# Side-chain changes in a minibinder for an S1 RNA-binding domain protein

The target is an S1 RNA-binding domain-containing protein from Actinomycetes.

Target sequence: MLSGTVAAIERFGVFVALDEGPEHPVFPGVGFITIPELSWRRLEAASDVVQVGQRVSCEFLQFDTWNGEARLSLRASQPDPFQAFVDGIAVGRTLRGKVTKLVPFGVFVQVADGVEGLVHLRELTGTPSESPEGVVQVGDEVTVVVTEIDRERRRLALSRRQASPGLR

Starting binder sequence: SIEELREYFEELFEELDEEYVRELAAEFMGEGFKDDLKKYTKDALIEYLLATNLDDWWFIEEKIRERQ

Modelled complex:
Amino acid sequence: MLSGTVAAIERFGVFVALDEGPEHPVFPGVGFITIPELSWRRLEAASDVVQVGQRVSCEFLQFDTWNGEARLSLRASQPDPFQAFVDGIAVGRTLRGKVTKLVPFGVFVQVADGVEGLVHLRELTGTPSESPEGVVQVGDEVTVVVTEIDRERRRLALSRRQASPGLR
Amino acid sequence: SIEELREYFEELFEELDEEYVRELAAEFMGEGFKDDLKKYTKDALIEYLLATNLDDWWFIEEKIRERQ
Repeated sequence: MLSGTVAAIERFGVFVALDEGPEHPVFPGVGFITIPELSWRRLEAASDVVQVGQRVSCEFLQFDTWNGEARLSLRASQPDPFQAFVDGIAVGRTLRGKVTKLVPFGVFVQVADGVEGLVHLRELTGTPSESPEGVVQVGDEVTVVVTEIDRERRRLALSRRQASPGLR
Repeated sequence: SIEELREYFEELFEELDEEYVRELAAEFMGEGFKDDLKKYTKDALIEYLLATNLDDWWFIEEKIRERQ
């Protein structure tokens, strides 16, 4: 963990003036936090989380391979909500979720805060469909079954077809 | 803004060749869907990549840099 002060907020991230960073002959003690590393939660802007002049405690990730910048994370010291959620479930679990986005071959479904999965088009209905736009729309609540858990990519594979009530 | 970031990454992905975009999509969707992705257009694959998490976008940018 490295302590420092937010020095600037830019379009792609936040510069931090580090208290005790590696000595640099020209630009000592400066690191960069990309937008996704500010929070596990969805953001509209960096100012939702930090302000210039704010004291922060960051984790060092790596030096950027292109420009040598020290890359930092504000969220890395916080629990990942996806990992916490999937620790309590298994493949075959039935969940309720809300459709958040449609893509040509599937539908993204949010099943908990910070937890999202994909329903591939072939798993959306019991009959073949050419696109998700005739089947569901953003905002719909759906019942789905977990078919795969990918902890590394922080994603669930979901099936609406397997959760569809055949007996109503 | 997130909209400005989306535009930047959309342009970045559009400059890639289709087969590499398909490989990226397969990496994030999972190996079990690799054959399914062969039937989708480059535009569909890019739409998927842009629908993923923001940190996936930066990870892809880093992979592109390392490839060069």

All structures and binding outcomes here are computed predictions, not laboratory measurements.

## 1. Leucine 5 to arginine, tryptophan 58 to lysine

In the starting binder, the first incumbent, Leu5 touches target Arg11 and Phe12, while Trp58 lies against target Phe12, Thr34 and Pro36. The variant is a poorer predicted binder and is set aside. It cannot be placed reliably, perhaps because two positive charges replace hydrophobic groups around Phe12.

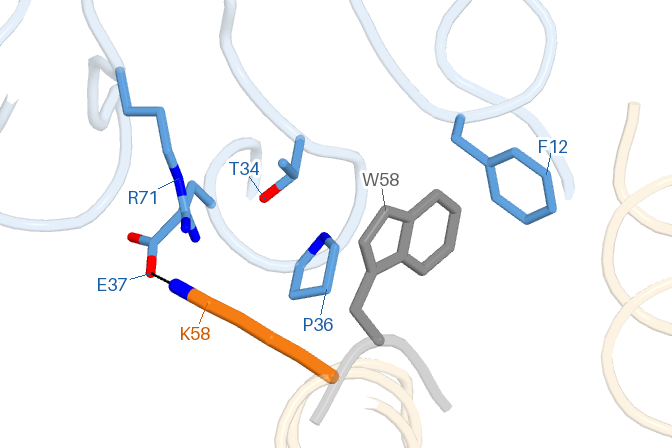
Binder tryptophan 58 (gray) to lysine (orange), with target Phe12, Thr34, Pro36, Glu37 and Arg71 in blue. Only one of the repeated predictions is pictured each time, with dashes for its possible hydrogen bonds; the description keeps to bonds found in a majority of the models.

## 2. Phenylalanine 33 to tyrosine, tyrosine 48 to phenylalanine

The binder's loop residue Phe33 meets target His120 and Arg122; Tyr48, in helix 4, meets target Phe105 and Phe108. Exchanging them gives a better predicted binder, which becomes the incumbent. Tyr33 keeps the same partners, and Phe48 adds target Leu118. A ring without a hydroxyl may suit that nonpolar patch, although either change could be responsible.

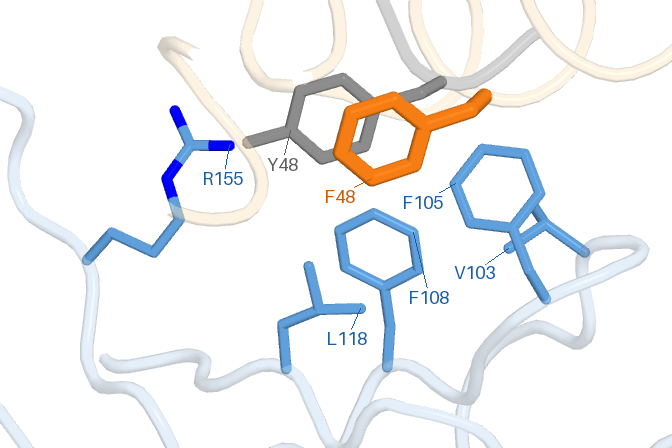
Binder tyrosine 48 to phenylalanine, among target Phe105, Phe108 and Leu118.

## 3. Aspartate 55 to threonine, arginine 65 to isoleucine

In binder helix 5, Asp55 forms salt bridges with target Arg75 and Arg154, and Arg65 rests on target Trp66. This variant is a poorer predicted binder than the incumbent. Thr55 only grazes target Pro36 and Arg75, and Ile65 finds no consistent partner. Lost charge pairing, lost packing or both may explain the decline.

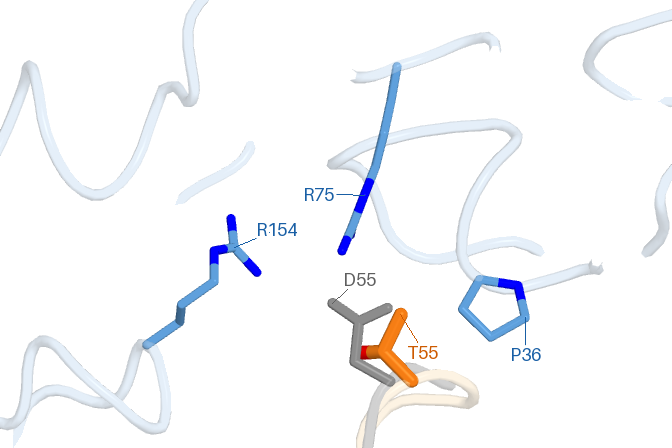
Binder aspartate 55 to threonine, near target Pro36, Arg75 and Arg154.

## 4. Tyrosine 33 to serine, alanine 44 to tryptophan

Binder Tyr33 contacts target His120 and Arg122, while Ala44, in helix 4, sits against target Pro104. The result is a far poorer predicted binder, with no dependable bound arrangement. Serine gives up an aromatic surface, and tryptophan may overcrowd a site that fits a methyl group.

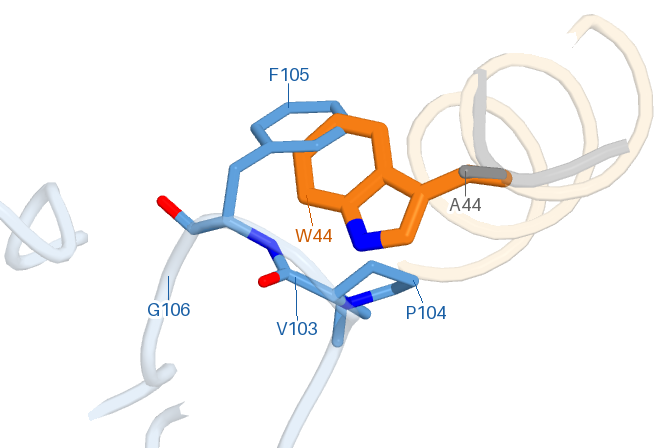
Binder alanine 44 to tryptophan, superimposed on the incumbent's pose beside target Pro104 and Phe105.

## 5. Alanine 51 to glutamate, phenylalanine 59 to glutamate

Binder Ala51, in helix 4, touches target Phe108; Phe59, in helix 5, touches target Arg153. Predicted binding is essentially unchanged, so the incumbent stays. Glu51 forms a salt bridge with target Lys101 and contacts target Arg42, Val103 and Phe108, while Glu59 pairs with Arg153. These gains may be offset, since binder Asp55 loses its bridge to target Arg154 and binder Lys63 approaches the like-charged Arg153.

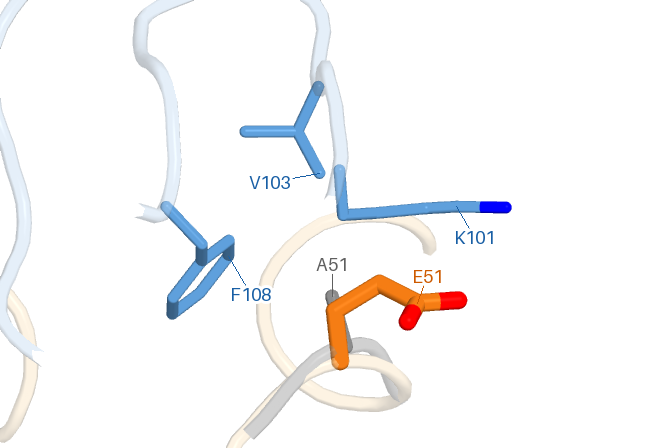
Binder alanine 51 to glutamate, with target Lys101, Val103 and Phe108.

## 6. Glutamate 4 to tryptophan, phenylalanine 59 to glutamate

Glu4, in binder helix 1, lies along target Arg11, and Phe59 along target Arg153. Together the changes make a better predicted binder, and both are kept. Trp4 reaches target Phe12 as well as Arg11, and Glu59 again bridges to Arg153. Broader aromatic packing and charge pairing are both plausible contributors, but neither change is tested alone.

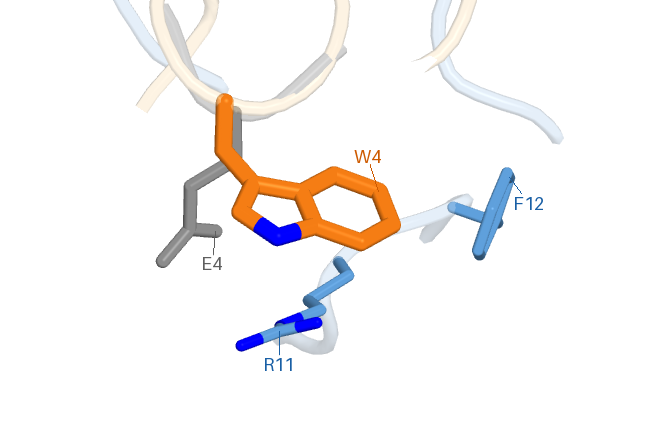
Binder glutamate 4 to tryptophan, beside target Arg11 and Phe12.

## 7. Isoleucine 2 to histidine

Ile2, in binder helix 1, nestles against target Leu43 and Glu44, sharing a main-chain hydrogen bond with the latter. With histidine, the design is a much poorer predicted binder. His2 still touches Glu44 and bonds to its backbone, but the Leu43 contact disappears. A polar ring probably fits less well here than a branched hydrocarbon.

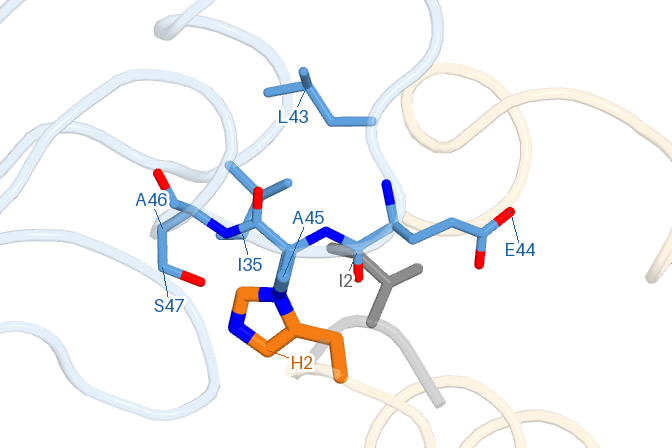
Binder isoleucine 2 to histidine, near target Ile35, Leu43 and Glu44.

## 8. Phenylalanine 48 to proline

Binder Phe48 sits among target Phe105, Phe108 and Leu118. Proline yields a far poorer predicted binder whose position on the target is uncertain. It removes the aromatic ring and, lacking a backbone amide hydrogen, probably disturbs helix 4 too.

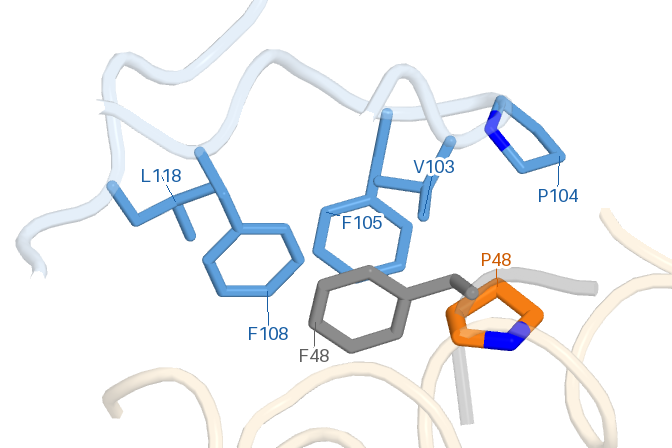
Binder phenylalanine 48 to proline, with target Phe105, Phe108 and Leu118.

## 9. Tryptophan 58 to tyrosine

The incumbent's Trp58, in helix 5, covers target Phe12, Ile35 and Pro36. The tyrosine variant is a better predicted binder and takes over as incumbent. Tyr58 lies against target Thr34 and Pro36 and hydrogen-bonds to the backbone of Phe12. It likely benefits from combining ring packing with a well-placed hydroxyl.

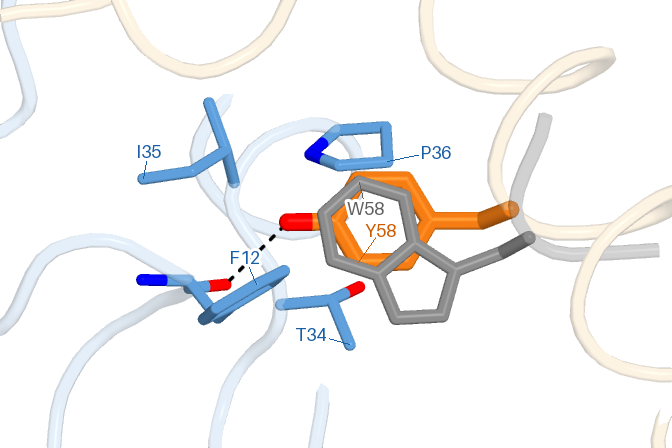
Binder tryptophan 58 to tyrosine, against target Phe12, Thr34, Ile35 and Pro36.

## 10. Threonine 52 to glutamate

Thr52, in a binder loop, touches target Arg155 and makes a backbone hydrogen bond to target Lys101. This change produces a far poorer predicted binder. Glu52 gains contact with target Phe108 and a salt bridge to Arg155, but loses the hydrogen bond. Stripping water from a carboxylate beside Phe108 may cost more than the bridge returns.

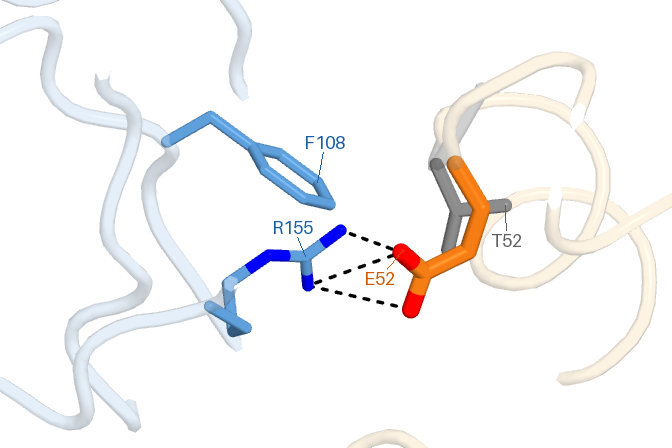
Binder threonine 52 to glutamate, near target Phe108 and Arg155.

## 11. Tyrosine 40 to valine

The binder's loop residue Tyr40 leans on target Pro104 and Phe105. The valine variant is a much poorer predicted binder, and no trustworthy complex emerges. Its short side chain presumably cannot span the two target rings.

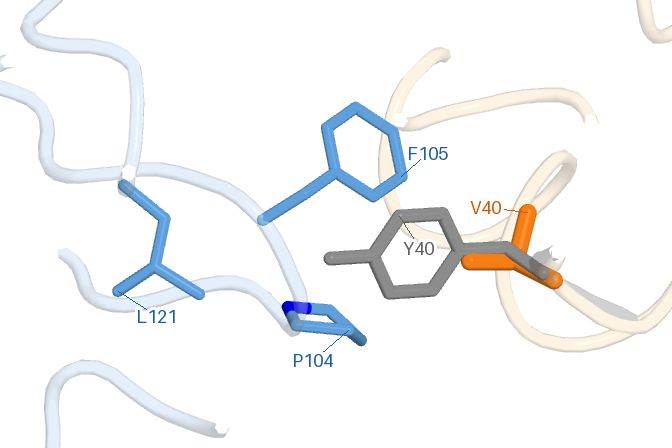
Binder tyrosine 40 to valine, overlaid on the incumbent's pose with target Pro104, Phe105 and Leu121.

## 12. Methionine 29 to asparagine, leucine 37 to lysine

Met29, in binder helix 2, contacts target Phe105, Leu118 and His120; Leu37, in helix 3, also meets Phe105. A far poorer predicted binder results, without a reliable placement. Polar groups probably break up the hydrophobic enclosure of Phe105, though each change's share is unknown.

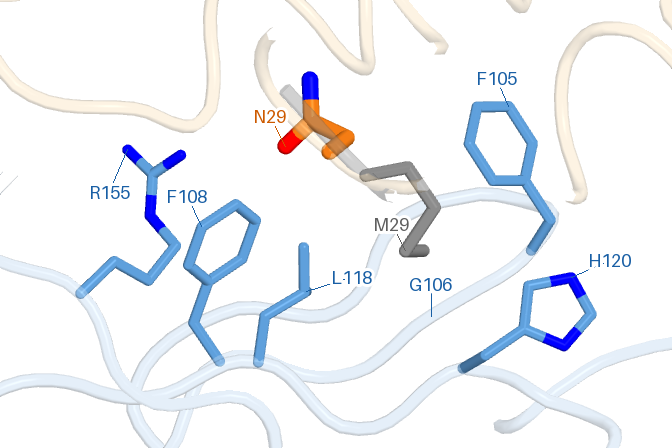
Binder methionine 29 to asparagine, laid onto the incumbent's pose near target Phe105, Leu118 and His120.

## 13. Serine 1 to alanine

The binder's first residue, Ser1, only brushes target Glu44. Alanine makes the design a far poorer predicted binder. Ala1 lightly touches target Glu44 and Ala45, and binder Thr52 loses its hydrogen bond to target Lys101. These small differences do not explain so large a decline.

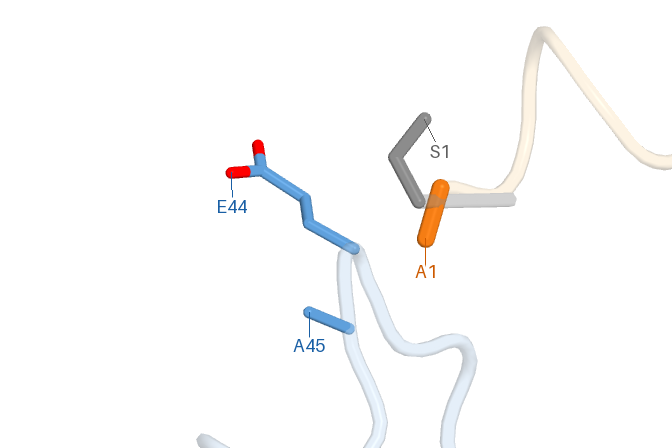
Binder serine 1 to alanine, beside target Glu44 and Ala45.

## 14. Tyrosine 8 to isoleucine

Tyr8, in binder helix 1, rests against target Phe12. Compared with the incumbent, the variant is a poorer predicted binder. Ile8 keeps that partner, so contacts alone give no explanation; a flat ring may simply match Phe12 better.

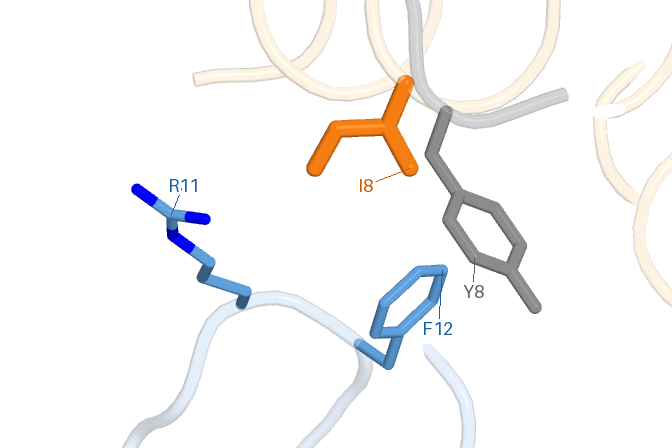
Binder tyrosine 8 to isoleucine, with target Arg11 and Phe12.

## 15. Tyrosine 58 to valine

Binder Tyr58 bonds to the backbone of target Phe12 and touches target Thr34 and Pro36. Valine gives a much poorer predicted binder. Only the Pro36 contact survives, suggesting that the position depends on reach, hydrogen bonding or both.

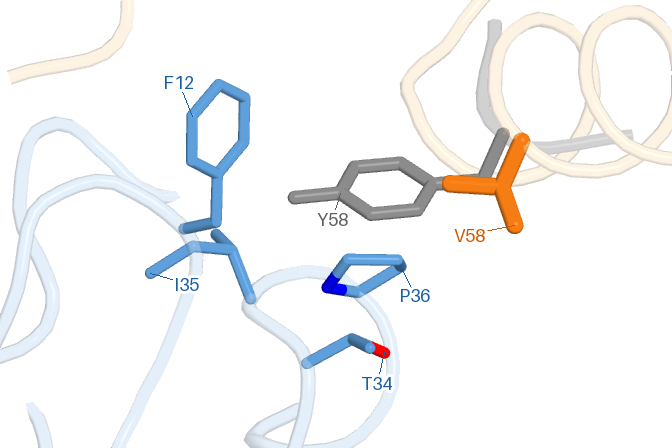
Binder tyrosine 58 to valine, near target Phe12, Thr34 and Pro36.

## 16. Threonine 52 to leucine

Binder Thr52 contacts target Arg155 and, through a backbone hydrogen bond, target Lys101. Leucine makes a better predicted binder and is carried forward. Leu52 trades those contacts for packing against target Phe108. Glutamate also reaches that ring yet fares badly, so the gain probably comes from presenting a nonpolar surface.

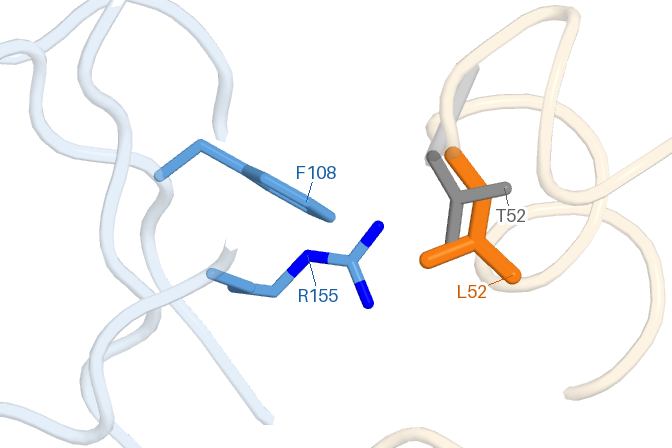
Binder threonine 52 to leucine, near target Phe108 and Arg155.

## 17. Glutamate 47 to lysine, tyrosine 58 to leucine

Glu47, in binder helix 4, touches target Pro104, while Tyr58 engages target Phe12, Thr34 and Pro36. The pair yields a poorer predicted binder. Lys47 retains Pro104 and Leu58 retains Thr34 and Pro36, but the hydrogen bond to Phe12 goes, as does that between binder Ile2 and target Glu44. These losses may matter, though the charge reversal could also contribute.

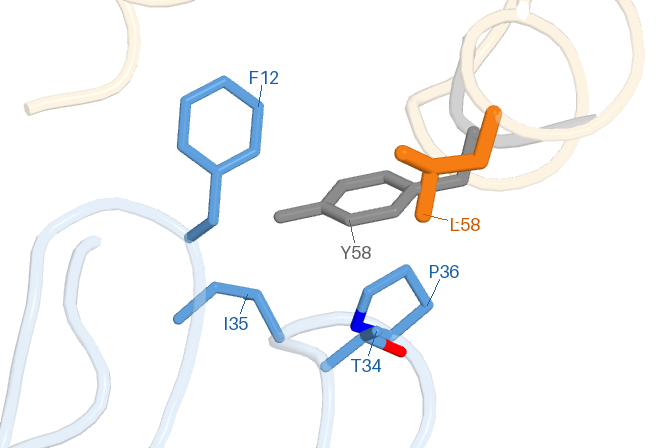
Binder tyrosine 58 to leucine, with target Phe12, Thr34 and Pro36.

## 18. Leucine 45 to tyrosine, aspartate 55 to isoleucine

Leu45, in binder helix 4, meets target Phe105; Asp55 pairs with target Arg75, close to the like-charged target Glu37. The variant is a far poorer predicted binder. Tyr45 still meets Phe105, but Ile55 merely skims target Pro36, and the binder shifts, taking helix 1 toward different partners. The missing salt bridge or the added bulk could be responsible.

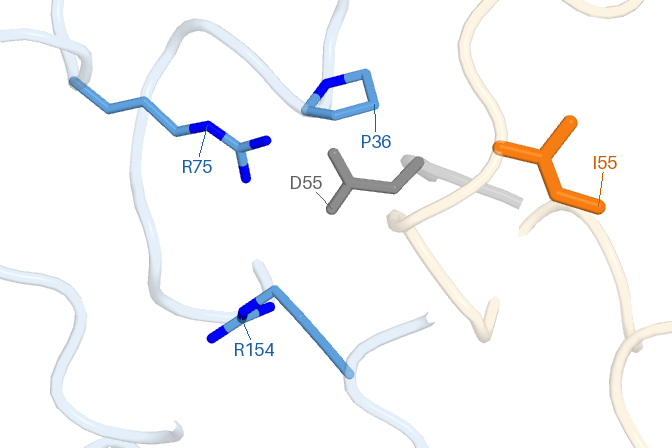
Binder aspartate 55 to isoleucine, near target Pro36, Arg75 and Arg154.

## What the predictions favor

Variant 16 ranks highest and is a far better predicted binder than the start, with a confidently modelled interface. Its changed residues are Trp4, Tyr33, Phe48, Leu52, Tyr58 and Glu59.

Final binder sequence: SIEWLREYFEELFEELDEEYVRELAAEFMGEGYKDDLKKYTKDALIEFLLALNLDDWYEIEEKIRERQ

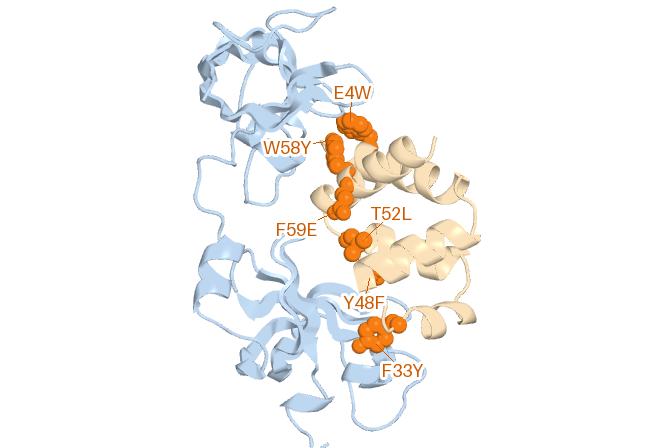
The final complex, with the target pale blue, the binder pale orange and side chains that differ from the start as orange spheres.

The predictions favor covering two largely nonpolar target patches. Around target Pro104, Phe105, Phe108 and Leu118, they prefer aromatic rings at binder positions 40 and 48 and leucine at 52, supported by Met29, Leu37, Ala44 and Leu45. Around target Phe12, Thr34 and Pro36, they prefer binder Tyr58, with its hydrogen bond to the target backbone, alongside Trp4, Leu5 and Tyr8. Binder Ser1 and Ile2, beside target Glu44, are best retained.

Acidic groups complete the modelled interface: binder Asp36, Asp55, Asp56 and Glu59 pair with target Arg122, Arg75, Arg155 and Arg153, respectively, although an added salt bridge does not guarantee improvement. The predictions disfavor glutamate at binder position 52, proline at 48, and aliphatic replacements for the tyrosines at 8, 40 and 58. Paired changes also caution against removing Asp55 or making the binder's hydrophobic contacts polar.